# Designing a minibinder against an MmcQ/YjbR family protein

The target is a DNA-binding protein of the MmcQ/YjbR family from Alphaproteobacteria.

Target sequence: MITLDDAVAYALGLPDTELSTSYGQPAVKVASNGRAFLYTGHERDTSFGLALDLDTIEMLKETDPDTYWQSAHYEGWPAVLVRYDSPDPERVRTMTERSRDWTAAKPKVRPRKRKA

Starting binder: SMTVAEKIQLAEKKYDEGEYDLEEGAIALLRILVAKGDDDLEDVIGFIANLDGMDYEDTKDLFDDLKKEFEEFKKEVQ

Structure prediction before any mutation:
């Protein structure tokens, strides 16, 4: 079992990370590029989200579908929902680190152009 | 014909490579969600904001523009 607070605390212990919010919900982002890799939303009562490549997501869903899932909104997105009641919290921590590393390889976020 | 996943990957690639700025990328993602049948504005905007790591309070006018685009695009697909 891994709680939301435990997952956020673990993610913040990883290098180059900072606490943020995403639409008023807790998120953790790679500090150097501004990209979030751990976030929460409508499923917060049971799950948090991790940014990951689609191949890793399919592997996780095949090997532990009770922990790793995608709602209809997540279909096609490079993000997986991770349930708090996982029987293997060490694997969840490993996937959180992989998520940070995958996200850190992305280019920096770019600002919105200002309207005239 | 592209899958939903392929459309999302293309939109993110355009943002990553600088073809899209943040607003253009967010609108592209919004249009993909509406086209696949999402008609709950709050869920669509919340989902995009969660993935981009945007703070709603710091980017409120972007979300106001997304609300406008949502309503206009729904009219186009009806």
């Amino acid at each position: 079992m891994i709680t939301l607070d435990d997952a956020v605390a673990y993610a913040l212990g990883l290098p180059d990370t900072e606490l943020s919010t995403s639409y008023g919900q807790p998120a953790v982002k790679v500090a150097s590029n501004g990209r979030a890799f751990l976030y929460t939303g409508h499923e917060r009562d049971t799950s948090f989200g991790l940014a990951l490549d689609l191949d890793t997501i399919e592997m996780l869903k095949e090997t532990d579908p009770d922990t790793y899932w995608q709602s209809a909104h997540y279909e096609g997105w490079p993000a997986v929902l991770v349930r708090y009641d996982s029987p293997d919290p060490e694997r969840v921590r490993t996937m959180t680190e992989r998520s940070r590393d995958w996200t850190a390889a992305k280019p920096k976020v770019r600002p919105r152009k200002r309207k005239a | 014909s592209m899958t939903v996943a392929e459309k999302i990957q293309l939109a993110e690639k355009k943002y990553d490579e600088g073809e899209y700025d943040l607003e253009e990328g967010a609108i592209a993602l919004l249009r993909i969600l509406v086209a696949k049948g999402d008609d709950d504005l709050e869920d669509v905007i919340g989902f995009i904001a969660n993935l981009d790591g945007m703070d709603y309070e710091d980017t409120k006018d972007l979300f106001d523009d997304l609300k406008k685009e949502f309503e206009e695009f729904k009219k186009e697909v009806q």

Every structure and binding outcome here comes from computation, not from experiment.

## 1. D16H/E23R/N50A

Binder D16 forms a salt bridge with target R35 and contacts P107 and R110, binder N50 hydrogen-bonds to target S22, and binder E23 has no steady partner. What does D16H/E23R/N50A do?

Predicted binding is much weaker, with no reliable placement, so the start remains the baseline. Losing the salt bridge and hydrogen bond may matter, but no single swap can be blamed.

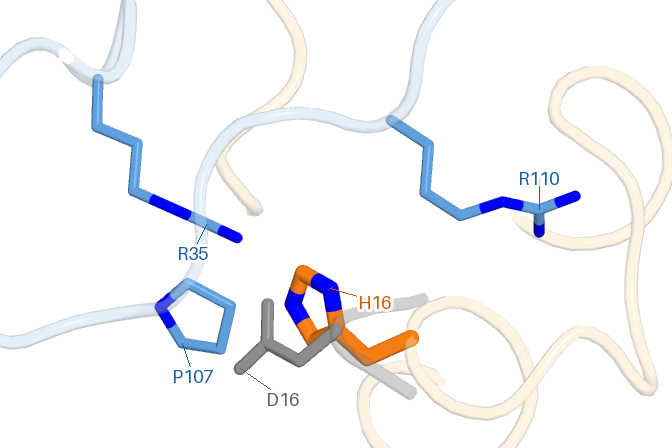
D16H is shown with the old side chain gray, the new one orange, and target R35, P107 and R110 blue. Each close-up shows one of several predicted models, with close polar atoms joined by dashes; some don't hold up in repeat predictions, and the text doesn't count them.

## 2. L51E

Binder L51, in helix 3, makes no consistent target contact. Can it take a charge, as in L51E?

The design comes out weaker in predicted binding, and its position becomes uncertain. Lost contacts do not explain this, though glutamate may be costly in nonpolar surroundings.

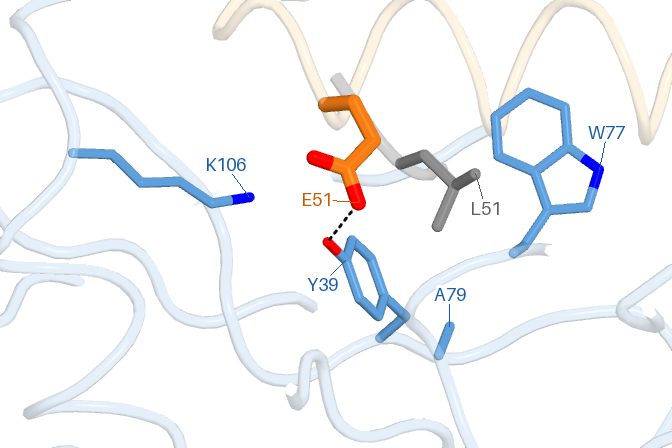
L51E appears with target Y39, W77, A79 and K106.

## 3. D43E

In helix 3, binder D43 hydrogen-bonds to target H42 and rests against it and H73. What comes of lengthening the acid with D43E?

Predicted binding is stronger, and this becomes the baseline. The glutamate lies against target H73, while the backbone of binder G53 gains a hydrogen bond to target K29. The longer reach may let the binder settle better, despite a nearby like charge on the target's own E43.

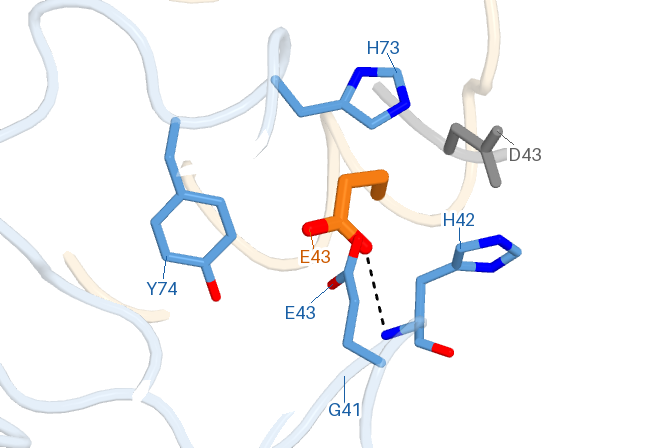
Binder D43E is drawn with target H42, E43 and H73.

## 4. F47M

Binder F47, in helix 3, nestles against target H73, Y74 and W77. Can the flexible side chain of F47M do the same job?

On this baseline, predicted binding is far weaker, and no dependable complex emerges. With these binder neighbors, a flat ring may fit the target's aromatic patch better.

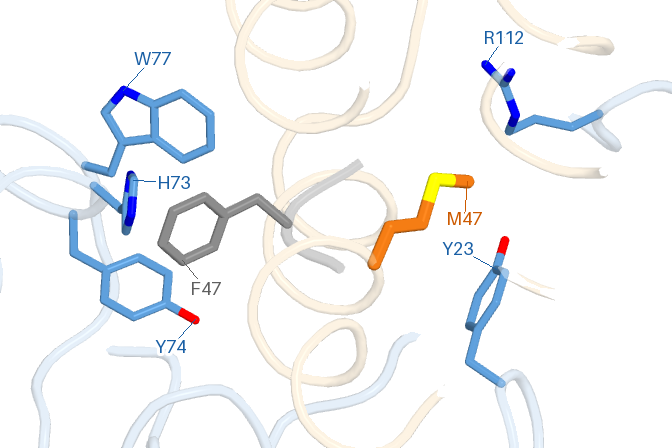
F47M is shown with target Y23, H73, Y74 and W77.

## 5. Y56D

Binder Y56, in helix 4, lies against target Y23 and G24, and its backbone hydrogen-bonds to target T21. How does Y56D fare?

It gives much weaker predicted binding and no settled arrangement. A short, charged aspartate probably cannot replace the broad surface that tyrosine offers target Y23.

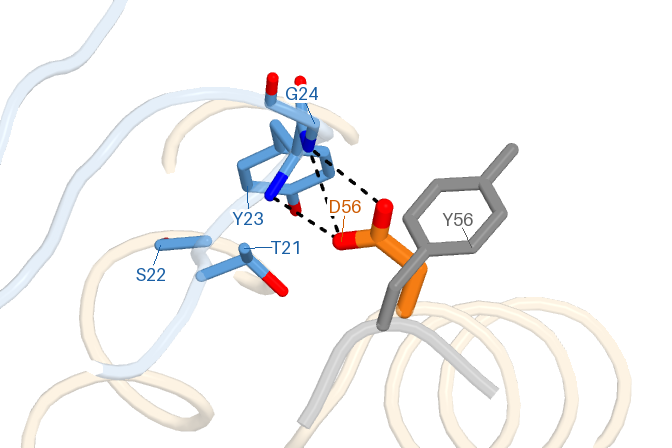
Y56D appears with target T21, S22, Y23 and G24.

## 6. G53A

Binder G53 sits in a loop, its backbone hydrogen-bonded to target K29. Does the added methyl of G53A matter?

Predicted binding becomes far weaker, and the binder cannot be placed with confidence. Glycine allows backbone angles that alanine disfavors, so the loop may need that freedom, or may simply lack room.

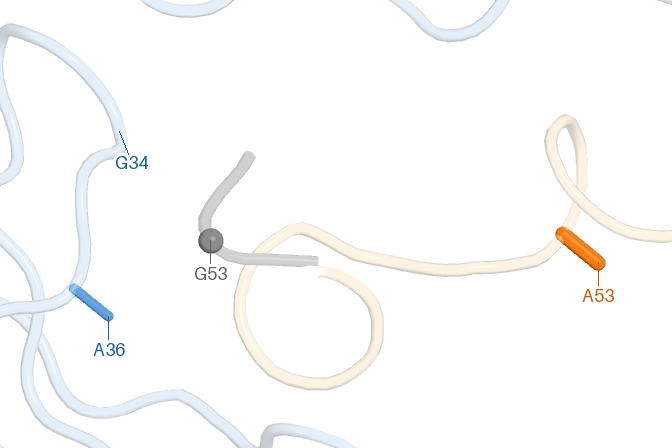
G53A is laid onto the baseline's pose, with target G34 and A36.

## 7. G18Y

Another binder loop glycine, G18, only grazes target R110. What happens when G18Y puts a large ring there?

Much weaker predicted binding follows, without a clear docking position. Tyrosine can stack against arginine, but here it may crowd or distort the loop.

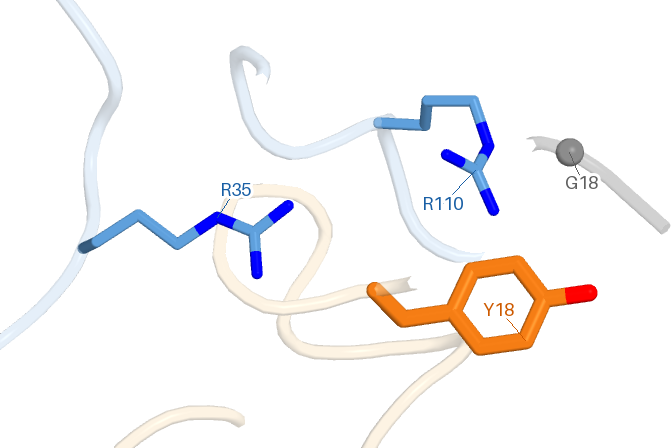
G18Y is overlaid on the baseline's pose, with target R35 and R110.

## 8. F47L

Return to binder F47 and its target partners H73, Y74 and W77. Does a branched hydrophobic side chain, F47L, suit them?

Binding is predicted to be far weaker, and the complex is unresolved. Taken with methionine, this suggests that hydrophobicity alone is not enough here on this baseline.

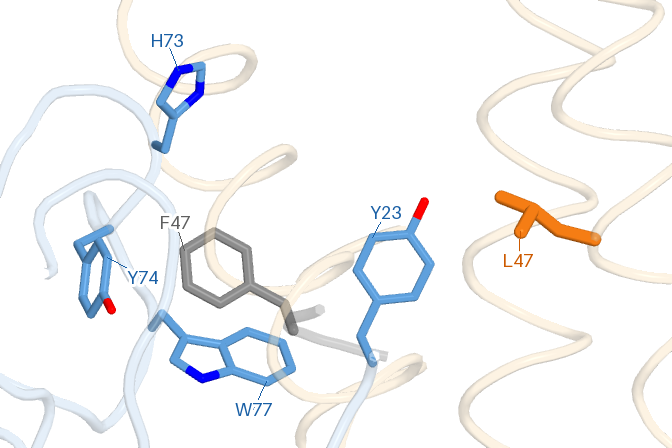
F47L is laid onto the baseline's pose, with target Y23, H73, Y74 and W77.

## 9. A5Q/D40T/L62Q

Binder A5 sits against target G76, binder D40 brushes target H42 and H73, and binder L62 leans on target R112. What should we expect from A5Q/D40T/L62Q?

Predicted binding is much weaker, leaving no trustworthy contacts to inspect. The glutamines may disturb close nonpolar packing, though the swaps' effects cannot be separated.

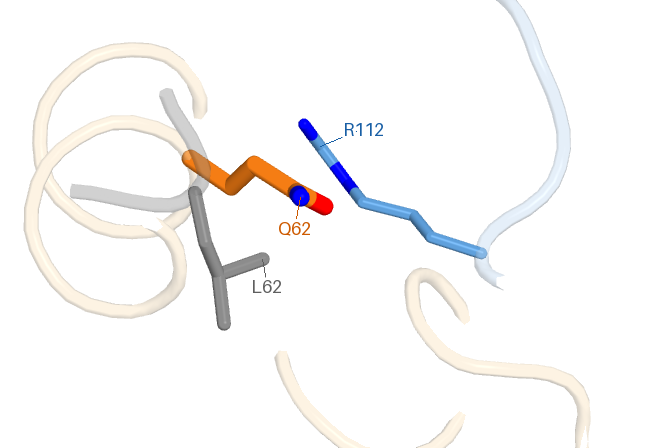
L62Q is superimposed on the baseline's pose, with target R112.

## 10. D38S/L51G

Binder loop residue D38 touches and hydrogen-bonds to target H73, while binder L51 now skims target R35 and V109. What if D38S/L51G shrinks both?

The result is far weaker predicted binding and an uncertain placement. Serine may fall short of the histidine, glycine may loosen helix 3, or both.

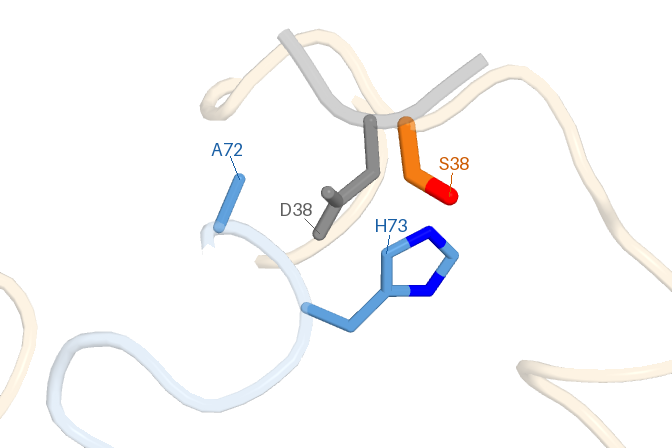
D38S is drawn with target A72 and H73.

## 11. D52E

Binder D52, in helix 3, rests against target V109. How does D52E, which keeps the charge and adds length, compare?

It is much weaker in predicted binding, with no convincing complex. The contacts offer no clear reason for so large an effect from a conservative swap.

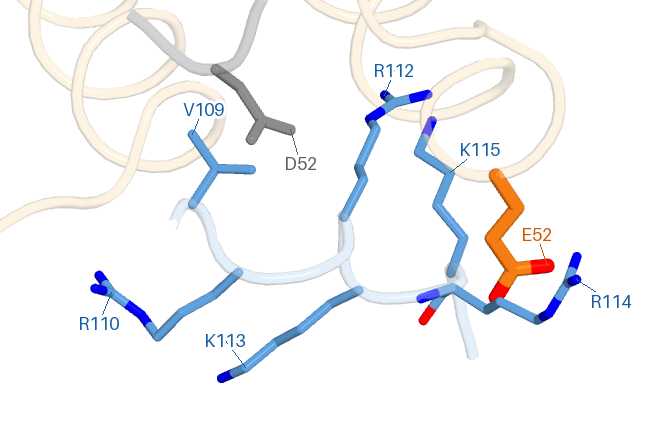
D52E is laid onto the baseline's pose, with target V109, R110, R112 and K113.

## 12. A5S/I45W

Binder A5, in helix 1, meets target G76, and binder I45, in helix 3, meets target Y23. What do the hydroxyl and indole of A5S/I45W bring?

They bring far weaker predicted binding and no reliable fit. Tryptophan may be too bulky here, although serine could also contribute. The baseline still carries only D43E.

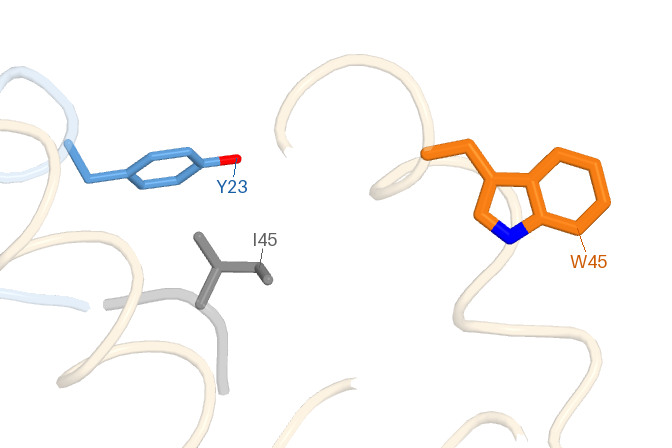
I45W is overlaid on the baseline's pose, with target Y23.

## 13. D38N

Binder D38 holds target H73 through packing and a hydrogen bond. What if D38N keeps its shape but removes its charge?

Predicted binding is much stronger, and the swap joins the baseline. Binder N38 still touches target H73 but loses the hydrogen bond, and binder G53 loses its bond to target K29. Meanwhile, binder V4 and K36 reach target E75, and binder E12 forms a salt bridge with target R35. The gain may therefore reflect a shift across the wider interface.

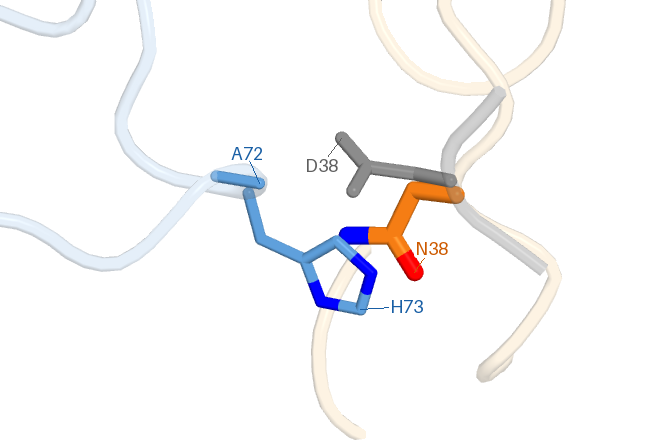
D38N appears with target A72 and H73.

## 14. E43I

Binder E43 now contacts target H42 and H73 and hydrogen-bonds to the latter, still close to target E43. Is the uncharged E43I a good trade?

Predicted binding is weaker, so the baseline stands. Isoleucine still touches both histidines, without the hydrogen bond. Binder D52 gains contact with target V109, but binder D40 lets go of target H42, and binder L51 of target W77. These losses may outweigh any relief from charge repulsion.

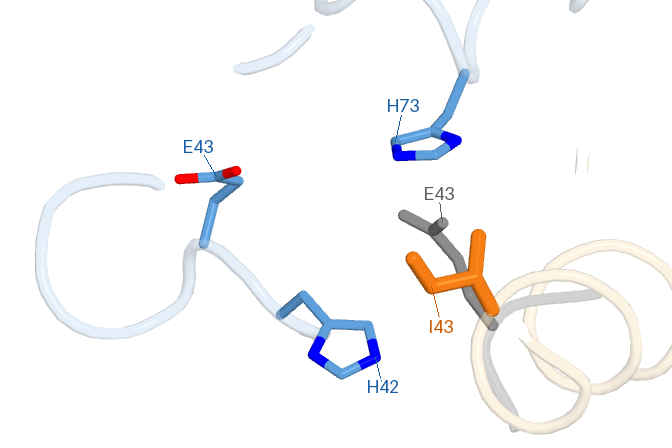
Binder E43I is shown with target H42, E43 and H73.

## 15. N38D/E43I/F47M

Binder N38, E43 and F47 all touch target H73, with binder E43 also reaching target H42, and F47 reaching target Y74 and W77. What happens when N38D/E43I/F47M changes them together?

Predicted binding is stronger, and all three swaps enter the baseline. Binder D38 regains its hydrogen bond to target H73, while I43 and M47 keep their predecessors' packing partners. Binder Y15 adds contacts with target R35 and V109, and the backbones of binder L22 and target P111 hydrogen-bond. Binder E12 loses its salt bridge to target R35, and binder D40 its hold on target H42.

Each incoming residue fares worse in an earlier single comparison, so these positions probably depend on one another. Perhaps aspartate restores the bond to target H73 that isoleucine gives up, while methionine adapts to the altered space.

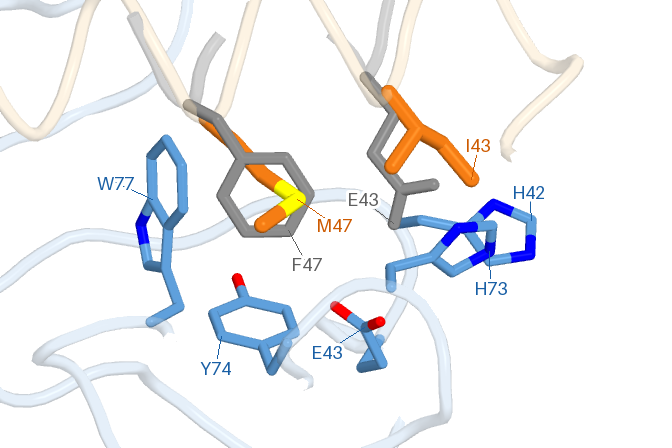
Binder F47M and E43I appear with target H42, E43, H73, Y74 and W77.

## 16. L22M/D52L

Binder L22, in helix 2, lies against target R112 and bonds to the P111 backbone, while binder D52 only just reaches target V109. Where does L22M/D52L lead?

It leads to stronger predicted binding and a new baseline. Binder M22 keeps target R112 but loses the backbone bond, and binder L52 lightly touches target R35 and V109. Binder E12 gains salt bridges to target R35 and K106, and the backbone of binder L51 bonds to target R35. Binder Y15 gives up its added contacts, and binder N50 its backbone bond to target S22.

The new side chains make little new contact themselves, so the benefit may be indirect, and neither swap can claim it alone.

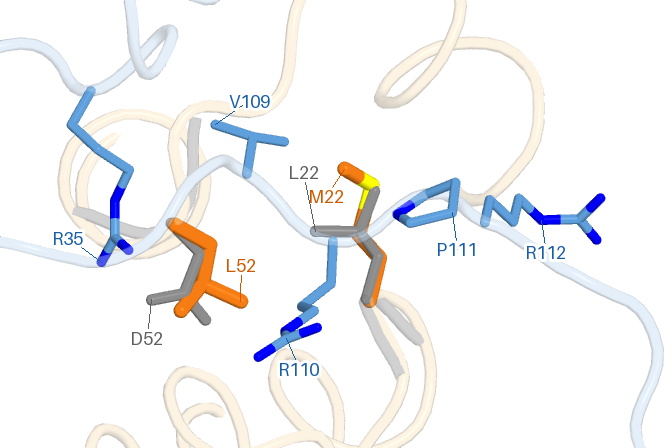
L22M and D52L are drawn with target R35, V109, P111 and R112.

## 17. A5T/D16P/L52Y

Binder A5 touches target G76, binder D16 engages target R35, P107 and R110, and binder L52 grazes target R35 and V109. How does A5T/D16P/L52Y turn out?

Predicted binding is far weaker, with no secure placement, and the baseline stays. Proline removes a salt-bridging acid and may disrupt helix 1, though either of the other, bulkier replacements could share the blame.

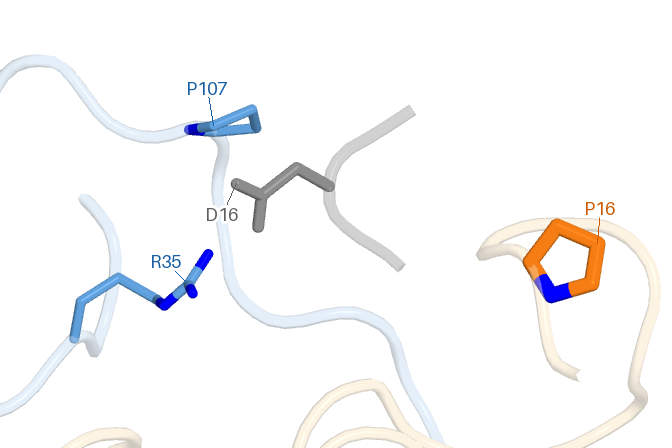
D16P is laid onto the baseline's pose, with target R35 and P107.

## What does this target want from a binder?

Design 16 ranks best overall. It differs from the start by L22M/D43I/F47M/D52L, with much stronger predicted binding and a confidently modelled interface.

Final binder: SMTVAEKIQLAEKKYDEGEYDMEEGAIALLRILVAKGDDDLEIVIGMIANLLGMDYEDTKDLFDDLKKEFEEFKKEVQ

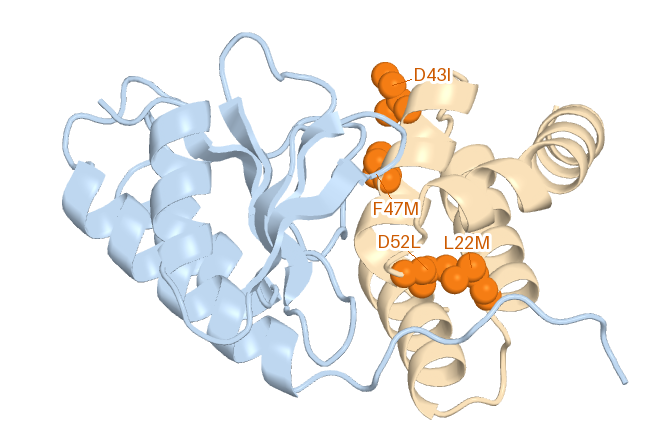
The final complex shows the target in pale blue and the binder in pale orange, with side chains that differ from the start as orange spheres.

The predictions favor nonpolar cover for the target's aromatic residues. Binder I8, L29, L33, M47 and L51 gather around target W77, and binder I45 meets target Y23. Around target H73, they favor a matched set: hydrogen-bonding binder D38 with hydrophobic I43 and M47. With glutamate at binder position 43, asparagine at 38 and phenylalanine at 47 do better, so these positions are best judged together.

Near the target's basic residues, the favored design places binder acids E12 and D16 against target R35, with E12 also reaching target K106. Binder Y15 hydrogen-bonds to target R110, and hydrophobic binder M22 and L62 lie against target R112. Leucine at binder position 52 is favored in company with M22, whereas glutamate there fares poorly.

On the binder, the predictions disfavor enlarging the loop glycines G18 and G53 and placing acids at 51 or 56. Less certainly, because those swaps come in groups, they also argue against replacing A5 or D16, putting a bulky ring at 45, or making 62 polar.